# Nanobody substitutions against a Thermaceae protein

The target was the anaphase-promoting complex subunit 2 C-terminal domain-containing protein from Thermaceae, or possibly one domain of it: MDREAWVMRAVEALRFATFKDIQRYLDEEGEPFSKKELEDTLKALVAKGLLEEKEGTYRLARKKGSAEALKKLFGD

The starting binder was a 119-residue nanobody (VHH): EVQLVESGGGLVQPGRSLTLSCAASGFTSRFNPYGWYRQAPGKQRELVAAIYIKFTYYADSVKGRFTISRDNAKNSIYLQMNSLRPEDTALYYCARNEGGFSSPPDLVWGQGTQVTVSS

Modelled complex:
Amino acid sequence: MDREAWVMRAVEALRFATFKDIQRYLDEEGEPFSKKELEDTLKALVAKGLLEEKEGTYRLARKKGSAEALKKLFGD
Amino acid sequence: EVQLVESGGGLVQPGRSLTLSCAASGFTSRFNPYGWYRQAPGKQRELVAAIYIKFTYYADSVKGRFTISRDNAKNSIYLQMNSLRPEDTALYYCARNEGGFSSPPDLVWGQGTQVTVSS
Repeated sequence: MDREAWVMRAVEALRFATFKDIQRYLDEEGEPFSKKELEDTLKALVAKGLLEEKEGTYRLARKKGSAEALKKLFGD
Repeated sequence: EVQLVESGGGLVQPGRSLTLSCAASGFTSRFNPYGWYRQAPGKQRELVAAIYIKFTYYADSVKGRFTISRDNAKNSIYLQMNSLRPEDTALYYCARNEGGFSSPPDLVWGQGTQVTVSS
């Protein structure tokens, strides 16, 4: 499971999660990220439309954009 | 090692409905993306629907007619196919992504189930 998959797992489990909440979840799962790694991964997932960020809190995206991300998971 | 077994295919008249099932053996999770592909004779395999967590994708040719769903308790993924057309005739495959967002994707395939839409 790559970094983006791990972060998606964390945010889904936490529902509403700060950077620190996600970092703690990943530490507890035995998959610690550096600060840079987690920052970059969250930024990528928001850019893909799979996460939304508001005032330091992340959640699974509720709107469009995720369809193209799903296609890429299958090589399209 | 995961195995995928599709079922529910058959011969139906245009305008009718079918439900395809994909049963996964072994470890399964809502964090594994699943997709339904189809391949008609002489054509390339195409992705028609996909599901990952709560996110879904549909090809334009099936949007509004097909619905993908997941039942984690039964380790199963479904494709509800409504308003079937002769153009939907194909061998339908279930696929599961094992590698997350890796490139190229690490996919596992089922054997397929035949859907034939004919008068």

All structures were computed, so every effect on binding is a prediction, not a measurement. Numbering is sequential along each chain and follows no antibody scheme.

The site was largely helical. The target's M8, L50, L70, L73 and F74 offered a hydrophobic surface, accompanied by its charged D2, E4, R9 and E12. All three binding loops of the nanobody (CDR1, CDR2 and CDR3) touched the site, as did its framework residues Y37 and L47.

## Step 1: F to Y at position 31, F to W at 55, A to F at 95

In CDR1, F31 lay against the target's R9 and E12. In CDR2, F55 touched target M8, L50, A61, S66 and L70, while A95 of CDR3 grazed target F74.

Applied to this binder, the substitutions were predicted to yield a far looser complex. No reliable pose emerged to explain why, though three larger side chains may have crowded the interface.

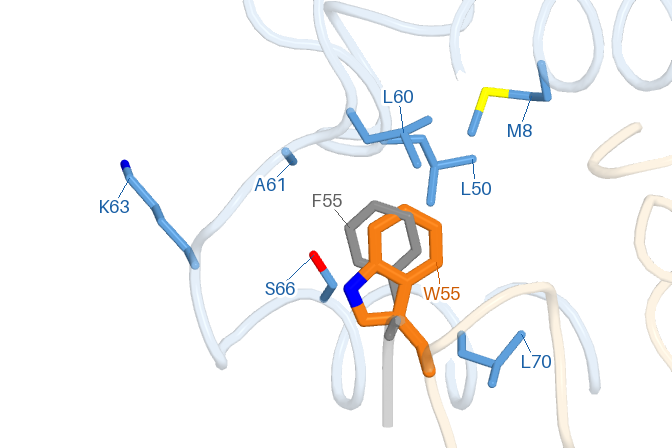
F to W at position 55 near target M8, L50 and L70, with the old side chain gray, the new one orange and target residues blue. Throughout, dashed lines are the polar contacts of just the one model drawn; the description keeps to bonds found in a majority of the models.

## Step 2: F to H at position 31, A to E at 95

The binder's F31 again began against target R9 and E12, and its A95 at the edge of target F74.

With both substitutions in place, the modelled binder plausibly bound far worse. Its placement was uncertain, so any penalty for putting charge beside the target's F74 remained conjecture.

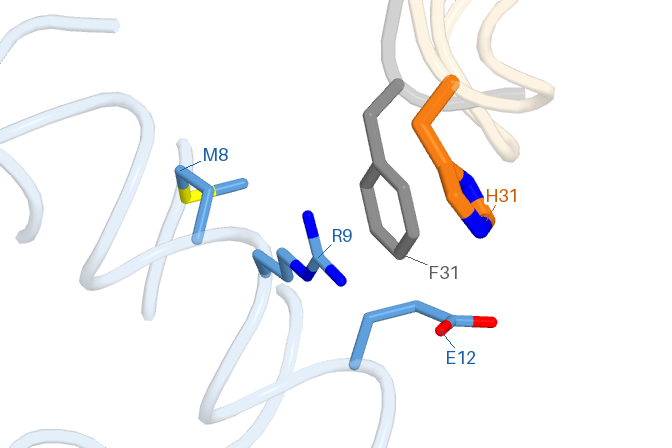
F to H at position 31, overlaid on the earlier pose beside target M8, R9 and E12.

## Step 3: S to D at position 29, G to L at 100, F to L at 101

S29 of CDR1 had no steady contact. In CDR3, G100 skimmed target D2, A5 and L73, while F101 hydrogen-bonded through its backbone to target D2 and touched E4, A5, L50 and L73.

The model suggested that these substitutions left affinity higher than before, and the variant became the running best. L100 took over the backbone bond to target D2 and packed against E4, A5, M8 and L45. L101 met target E4, A44, L45 and K48, while D29 found no steady partner. Spreading hydrophobic contact across two leucines probably helped, although no substitution was tested alone.

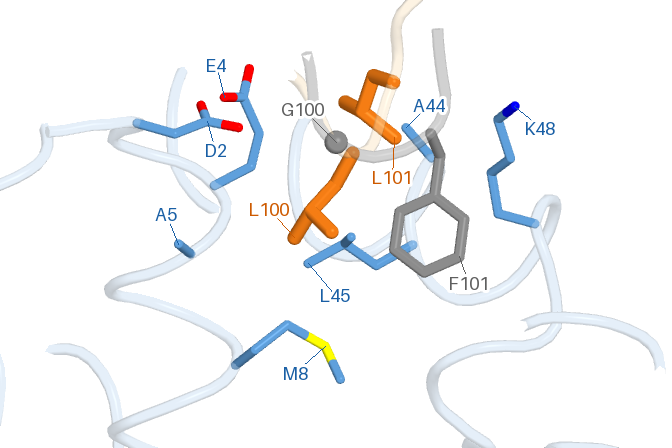
G to L at position 100 and F to L at 101 near target D2, E4, L45 and K48, with the old binder overlaid on the new pose.

## Step 4: P to W at position 33, T to N at 56, Y to E at 57

P33 of CDR1 rested on target L73 and F74. In CDR2, T56 grazed target A67 and L70, and Y57 covered target L70 and K71.

If these substitutions were introduced, binding was expected to weaken greatly. No dependable pose resulted. Tryptophan may have been too bulky, and glutamate a poor neighbour for the target's L70.

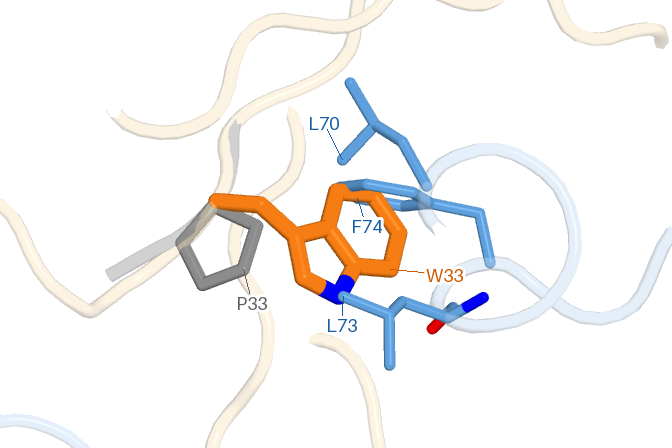
P to W at position 33, overlaid on the earlier pose beside target L70, L73 and F74.

## Step 5: Y to L at position 34, G to F at 35, F to L at 55

Y34 and G35 of CDR1 scarcely reached target F74, while the binder's F55 lay against target L50, L60 and S66.

The prediction was much weaker binding relative to the running best. L34 had no steady contact, and L55 kept only target S66. F35 reached target F74, but the framework lost packing between Y37 and that residue, and between L47 and target K71. The added ring may have displaced its neighbours while the smaller residue 55 left surface uncovered.

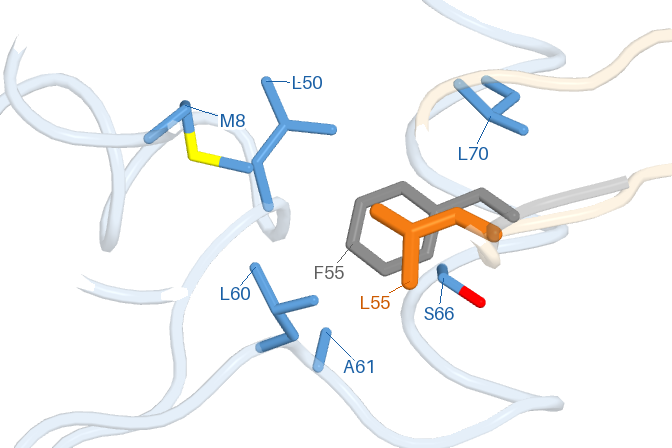
F to L at position 55 among target L50, L60 and S66.

## Step 6: L to E at position 100, P to S at 105

In CDR3, L100 held its backbone bond to target D2 and touched E4, A5, M8 and L45. P105 rested on target L73, F74 and G75.

The computed change in binding was a decrease. E100 sat against the target's D2, and S105 made no steady contact. Repulsion between the acids and lost hydrophobic packing were both plausible causes.

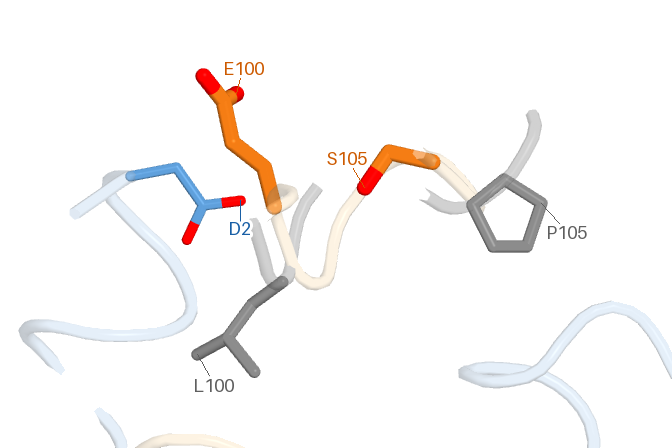
L to E at position 100 and P to S at 105 with target D2, the old binder overlaid on the new pose.

## Step 7: F to W at position 31, Y to E at 52, Y to D at 57

The binder's F31 touched target R9. In CDR2, Y52 covered target M8 and L70, and Y57 covered target L70 and K71.

Applied together, these substitutions yielded a far looser binder in the prediction. There was no trustworthy pose, but burying carboxylates against a hydrophobic surface is generally costly.

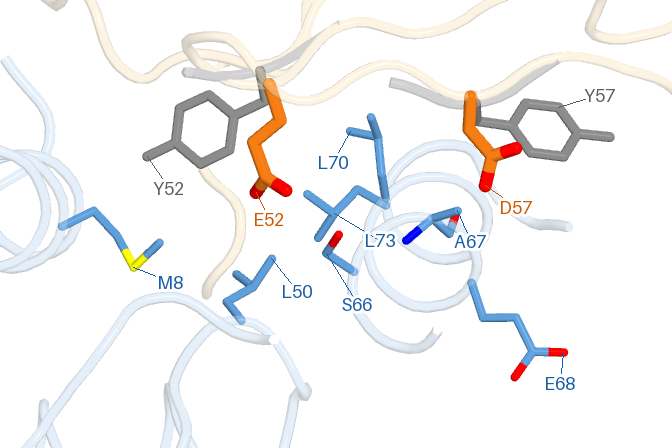
Y to E at position 52 and Y to D at 57, overlaid on the earlier pose near target M8, A67, E68 and L70.

## Step 8: Y to V at position 57, L to I at 100

The binder's Y57 lay over target L70 and K71, and its L100 engaged target D2, E4, A5, M8 and L45.

With these substitutions in place, the modelled binder plausibly bound about the same, and the running best stayed. V57 touched target A67, L70 and K71. I100 kept only target A5, but the binder's S102 gained a backbone bond to target D2. Other hydrophobic side chains seemed tolerable here, perhaps because neighbours compensated.

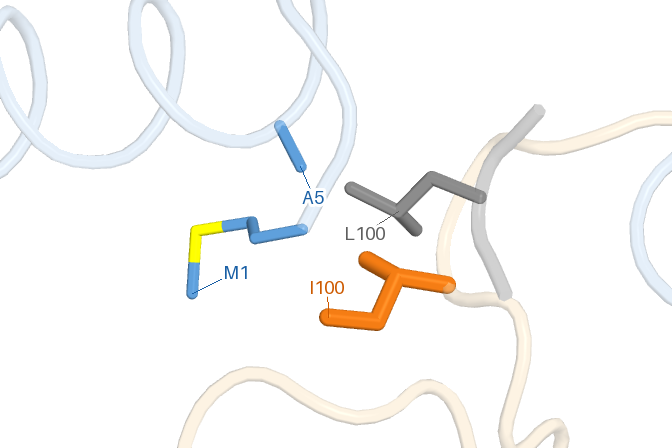
L to I at position 100 near target M1 and A5, with the old binder overlaid on the new pose.

## Step 9: F to S at position 31, Y to L at 52

The binder's F31 leaned on target R9, and its Y52 on target M8 and L70.

The model suggested that this pair left affinity lower than before. S31 touched target A5 and hydrogen-bonded to its backbone, while L52 kept only target L70. The new bond apparently did not repay the loss of two aromatic surfaces.

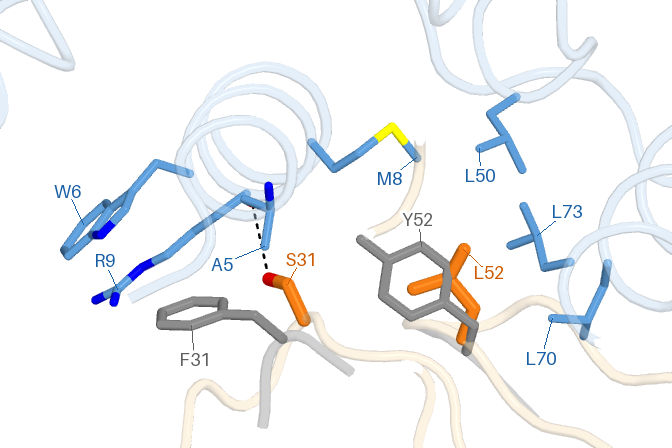
F to S at position 31 and Y to L at 52 near target A5, M8, R9 and L70.

## Step 10: S to G at position 103, D to I at 106

Neither of these CDR3 residues touched the target steadily.

If both substitutions were introduced, binding was expected to improve, and they were carried forward. G103 and I106 made no steady contact either. Elsewhere, the binder's Y52 regained target L73, and the backbone bond to target D2 passed from L100 to L101. Direct contacts did not explain the gain, though the loop's preferred shape may have changed.

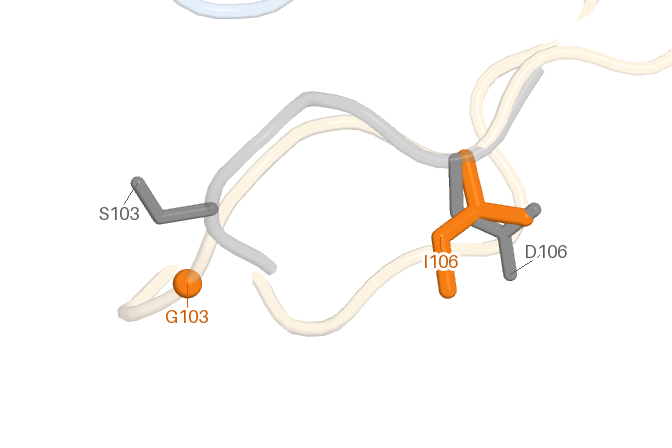
S to G at position 103 and D to I at 106, the old binder overlaid on the new pose, with no target residue near enough to draw.

## Step 11: R to S at position 30, Y to T at 57, L to H at 101

R30 of CDR1 formed a salt bridge with target E12, and the binder's Y57 covered target A67, L70 and K71. Its L101 made backbone bonds to target D2 and K48 and touched E4 and L73.

Predicted binding was greatly weakened relative to the running best. T57 kept the same partners, but S30 lost the bridge and H101 only brushed the target, making those two the likelier causes.

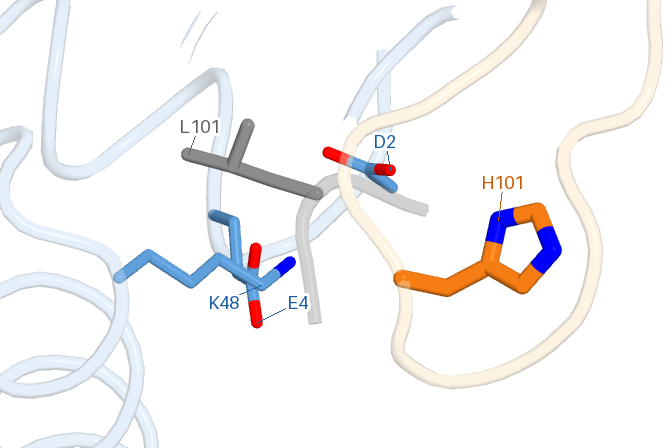
L to H at position 101 near target D2, E4 and K48, with the old binder overlaid on the new pose.

## Step 12: L to S at position 100, L to F at 101

By now the binder's L100 packed only against target D2, while its L101 engaged target D2, E4, K48 and L73.

The computed change in binding was a large decrease. S100 still touched target D2. F101 bonded to that residue and met target E4, A5, L50 and L73, but lacked the bond to K48. The binder's S102 also lost a hydrogen bond to target D2 and packing against E4. The ring's added packing may have come at the expense of the loop's polar contacts.

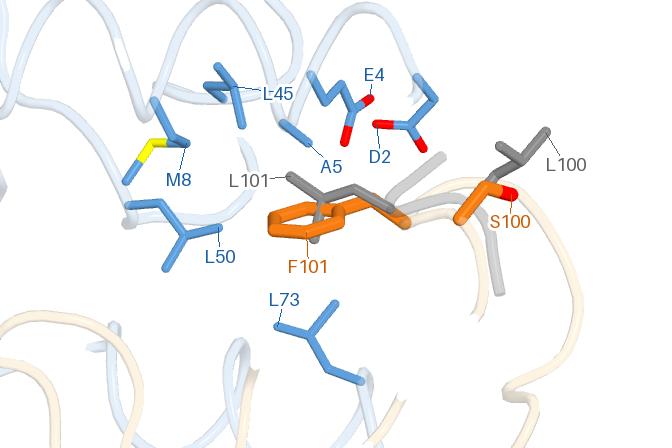
L to S at position 100 and L to F at 101 near target D2, E4, L50 and L73.

## Step 13: P to L at position 33, K to S at 54

P33 of CDR1 rested on target L73 and F74, and K54 of CDR2 on target L60.

Applied to this binder, the pair was predicted to yield a tighter complex, and the variant became the running best. L33 kept the same partners, S54 only grazed target L60, and the binder's S102 lost its hydrogen bonds to target D2. Leucine may have fitted the hydrophobic patch better, but the contacts alone did not explain the gain.

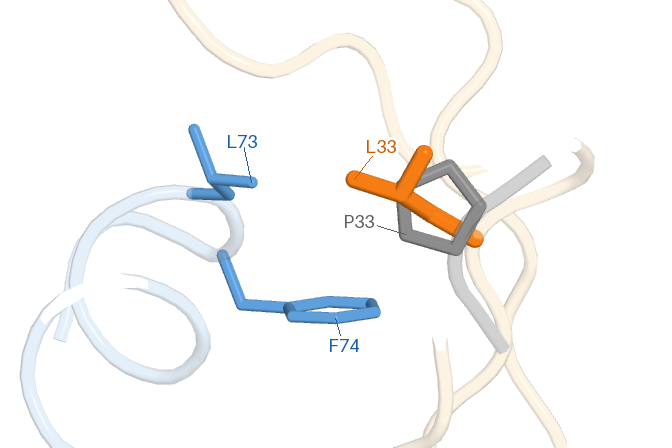
P to L at position 33 beside target L73 and F74.

## Step 14: F to V at position 55, N to D at 97

The binder's F55 spanned target M8, L50, L60, A61 and S66. N97 of CDR3 hydrogen-bonded to the backbone of target L73.

With these substitutions in place, the modelled binder plausibly bound far worse. V55 reached only target S66 and L70, and D97 lost the bond. Valine was probably too short, and aspartate, unlike asparagine, normally cannot donate a side-chain hydrogen bond to a backbone carbonyl.

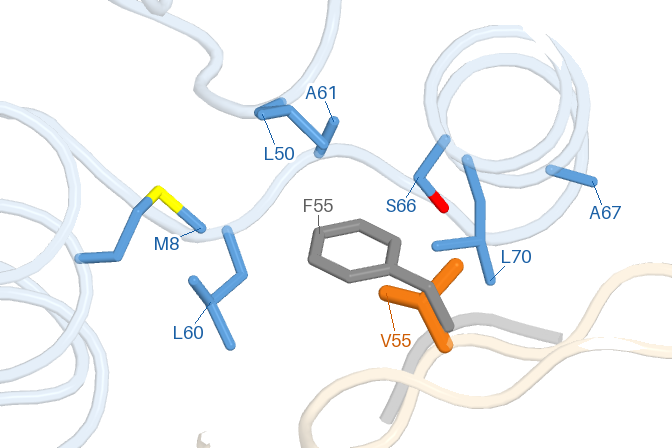
F to V at position 55 among target M8, L50, L60, S66 and L70.

## Step 15: T to H at position 56, L to V at 100, L to F at 101

The binder's T56 skimmed target A67 and L70, and its L100 touched target D2. L101 bonded to target D2 and K48 and packed against E4, A5 and L73.

The model suggested that these substitutions left affinity lower than before. H56 and V100 kept their predecessors' contacts. F101 added target L50 but again lacked the bond to K48, hinting that leucine suited this loop better.

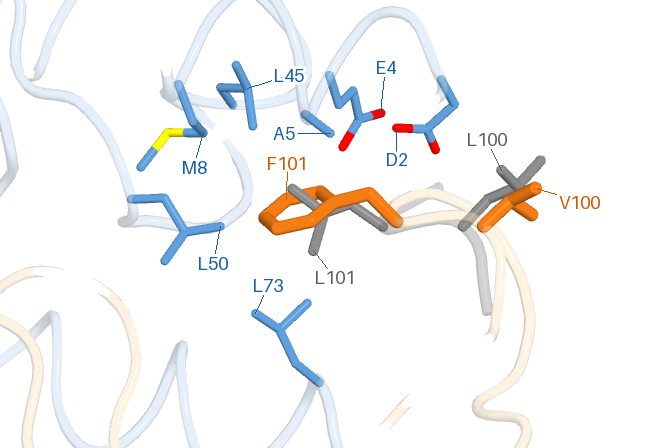
L to V at position 100 and L to F at 101 near target D2, E4, L50 and L73.

## Step 16: F to Q at position 31, L to S at 101

The binder's F31 lay against target R9 and E12, and its L101 engaged target D2, E4, A5, K48 and L73.

If both substitutions were introduced, binding was expected to weaken sharply. Q31 hydrogen-bonded to target E12 and the R9 backbone, while S101 held only a hydrogen bond to target D2. A salt bridge that had formed between binder D29 and target R9 disappeared. New polar bonds seemingly could not offset that loss and the reduced packing.

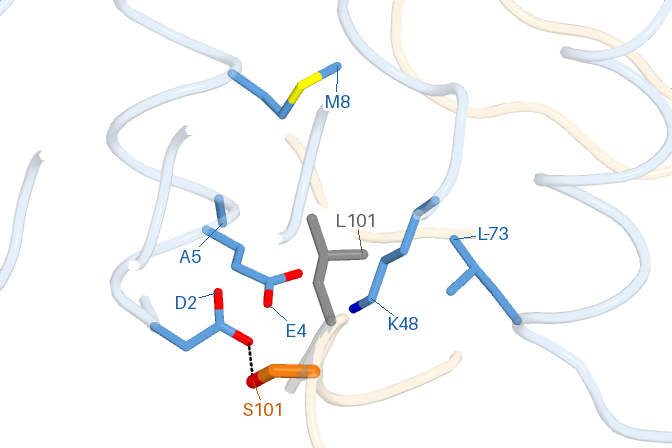
L to S at position 101 near target D2, E4, A5, K48 and L73.

## Step 17: S to G at position 54, L to G at 100

The binder's S54 grazed target L60, and its L100 rested on target D2.

The prediction was weaker binding relative to the running best. G54 had no steady contact, G100 hardly reached target D2, and the binder's I53 left target M8. Two glycines may have made the loops more flexible and costlier to order.

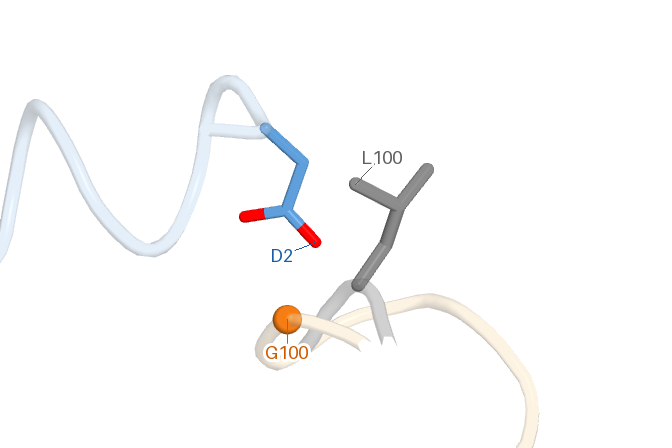
L to G at position 100 beside target D2.

## Step 18: L to P at position 33, L to G at 100

Both substitutions restored starting residues. The binder's L33 had covered target L73 and F74, and its L100 had touched target D2.

The computed change in binding was a decrease. P33 kept the same partners, while G100 only skimmed target D2. Glycine at 100 was common to this step and the previous one, which suggested, without proving, that a side chain there mattered.

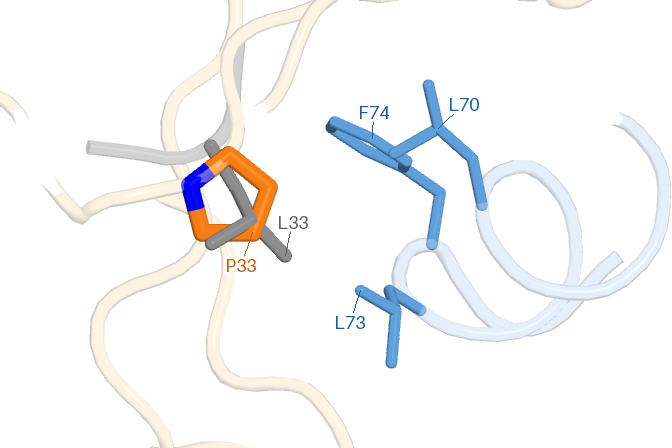
L to P at position 33 near target L70, L73 and F74.

## Step 19: I to L at position 51, G to A at 99

I51 of CDR2 made only glancing contact with target L70, as did G99 of CDR3 with target D2.

Applied together, these substitutions were predicted to yield a far looser binder. Both new residues stayed equally peripheral, and the binder's S102 lost its packing against target E4. The contacts did not explain so large an effect, though internal packing or loop geometry may have suffered.

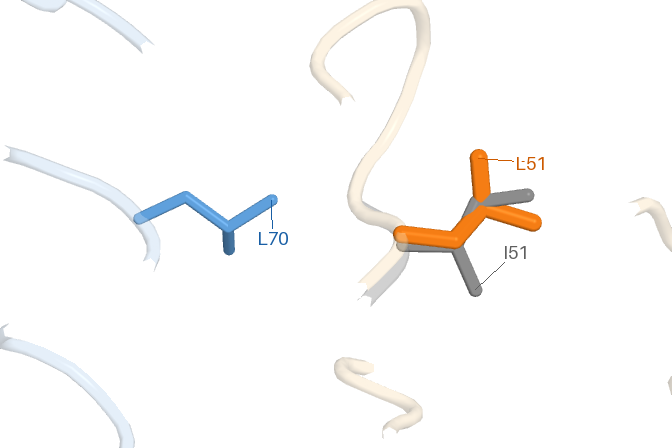
I to L at position 51 beside target L70.

## The resulting design

The overall best came from step 13 and was predicted to bind far better than the start, with a confidently modelled interface. It carried S to D at position 29, P to L at 33, K to S at 54, G to L at 100, F to L at 101, S to G at 103 and D to I at 106.

Its sequence was: EVQLVESGGGLVQPGRSLTLSCAASGFTDRFNLYGWYRQAPGKQRELVAAIYISFTYYADSVKGRFTISRDNAKNSIYLQMNSLRPEDTALYYCARNEGLLSGPPILVWGQGTQVTVSS

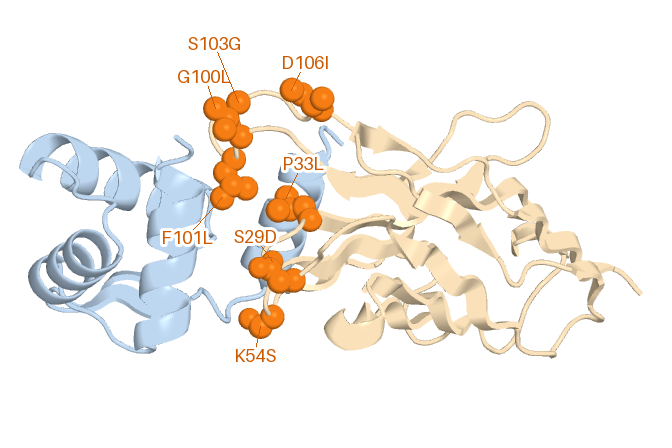
The whole final complex, with the target pale blue, the binder pale orange and side chains that differ from the start as orange spheres.

## What this target wanted from a binder

Because substitutions always came in groups, preferences at single positions remained inferences. The predictions favored hydrophobic cover for the target's L70, L73 and F74, supplied by the binder's L33, Y37, L47, A50, Y52, Y57, P105 and L107. Valine appeared tolerable at binder position 57. Position 55 did best as phenylalanine, reaching target M8, L50 and L60, and position 97 as asparagine, bonding to the backbone of target L73.

Near the target's R9 and E12, the predictions favored a binder with D29 and R30 as charge partners and F31 for packing. In CDR3 they favored leucine, or perhaps isoleucine, at 100 and leucine at 101, whose backbone bonded to target D2 and K48. The binder's G103 and I106 were favored as a pair despite making no steady contact.

The predictions disfavored variants with acids at binder positions 52, 57, 95, 97 or 100, large rings at 33, 35 or 95, glycine or serine at 100, or polar residues at 101. They also went against every tested replacement of the binder's F31 or F55, and against even the conservative paired change of its I51 and G99.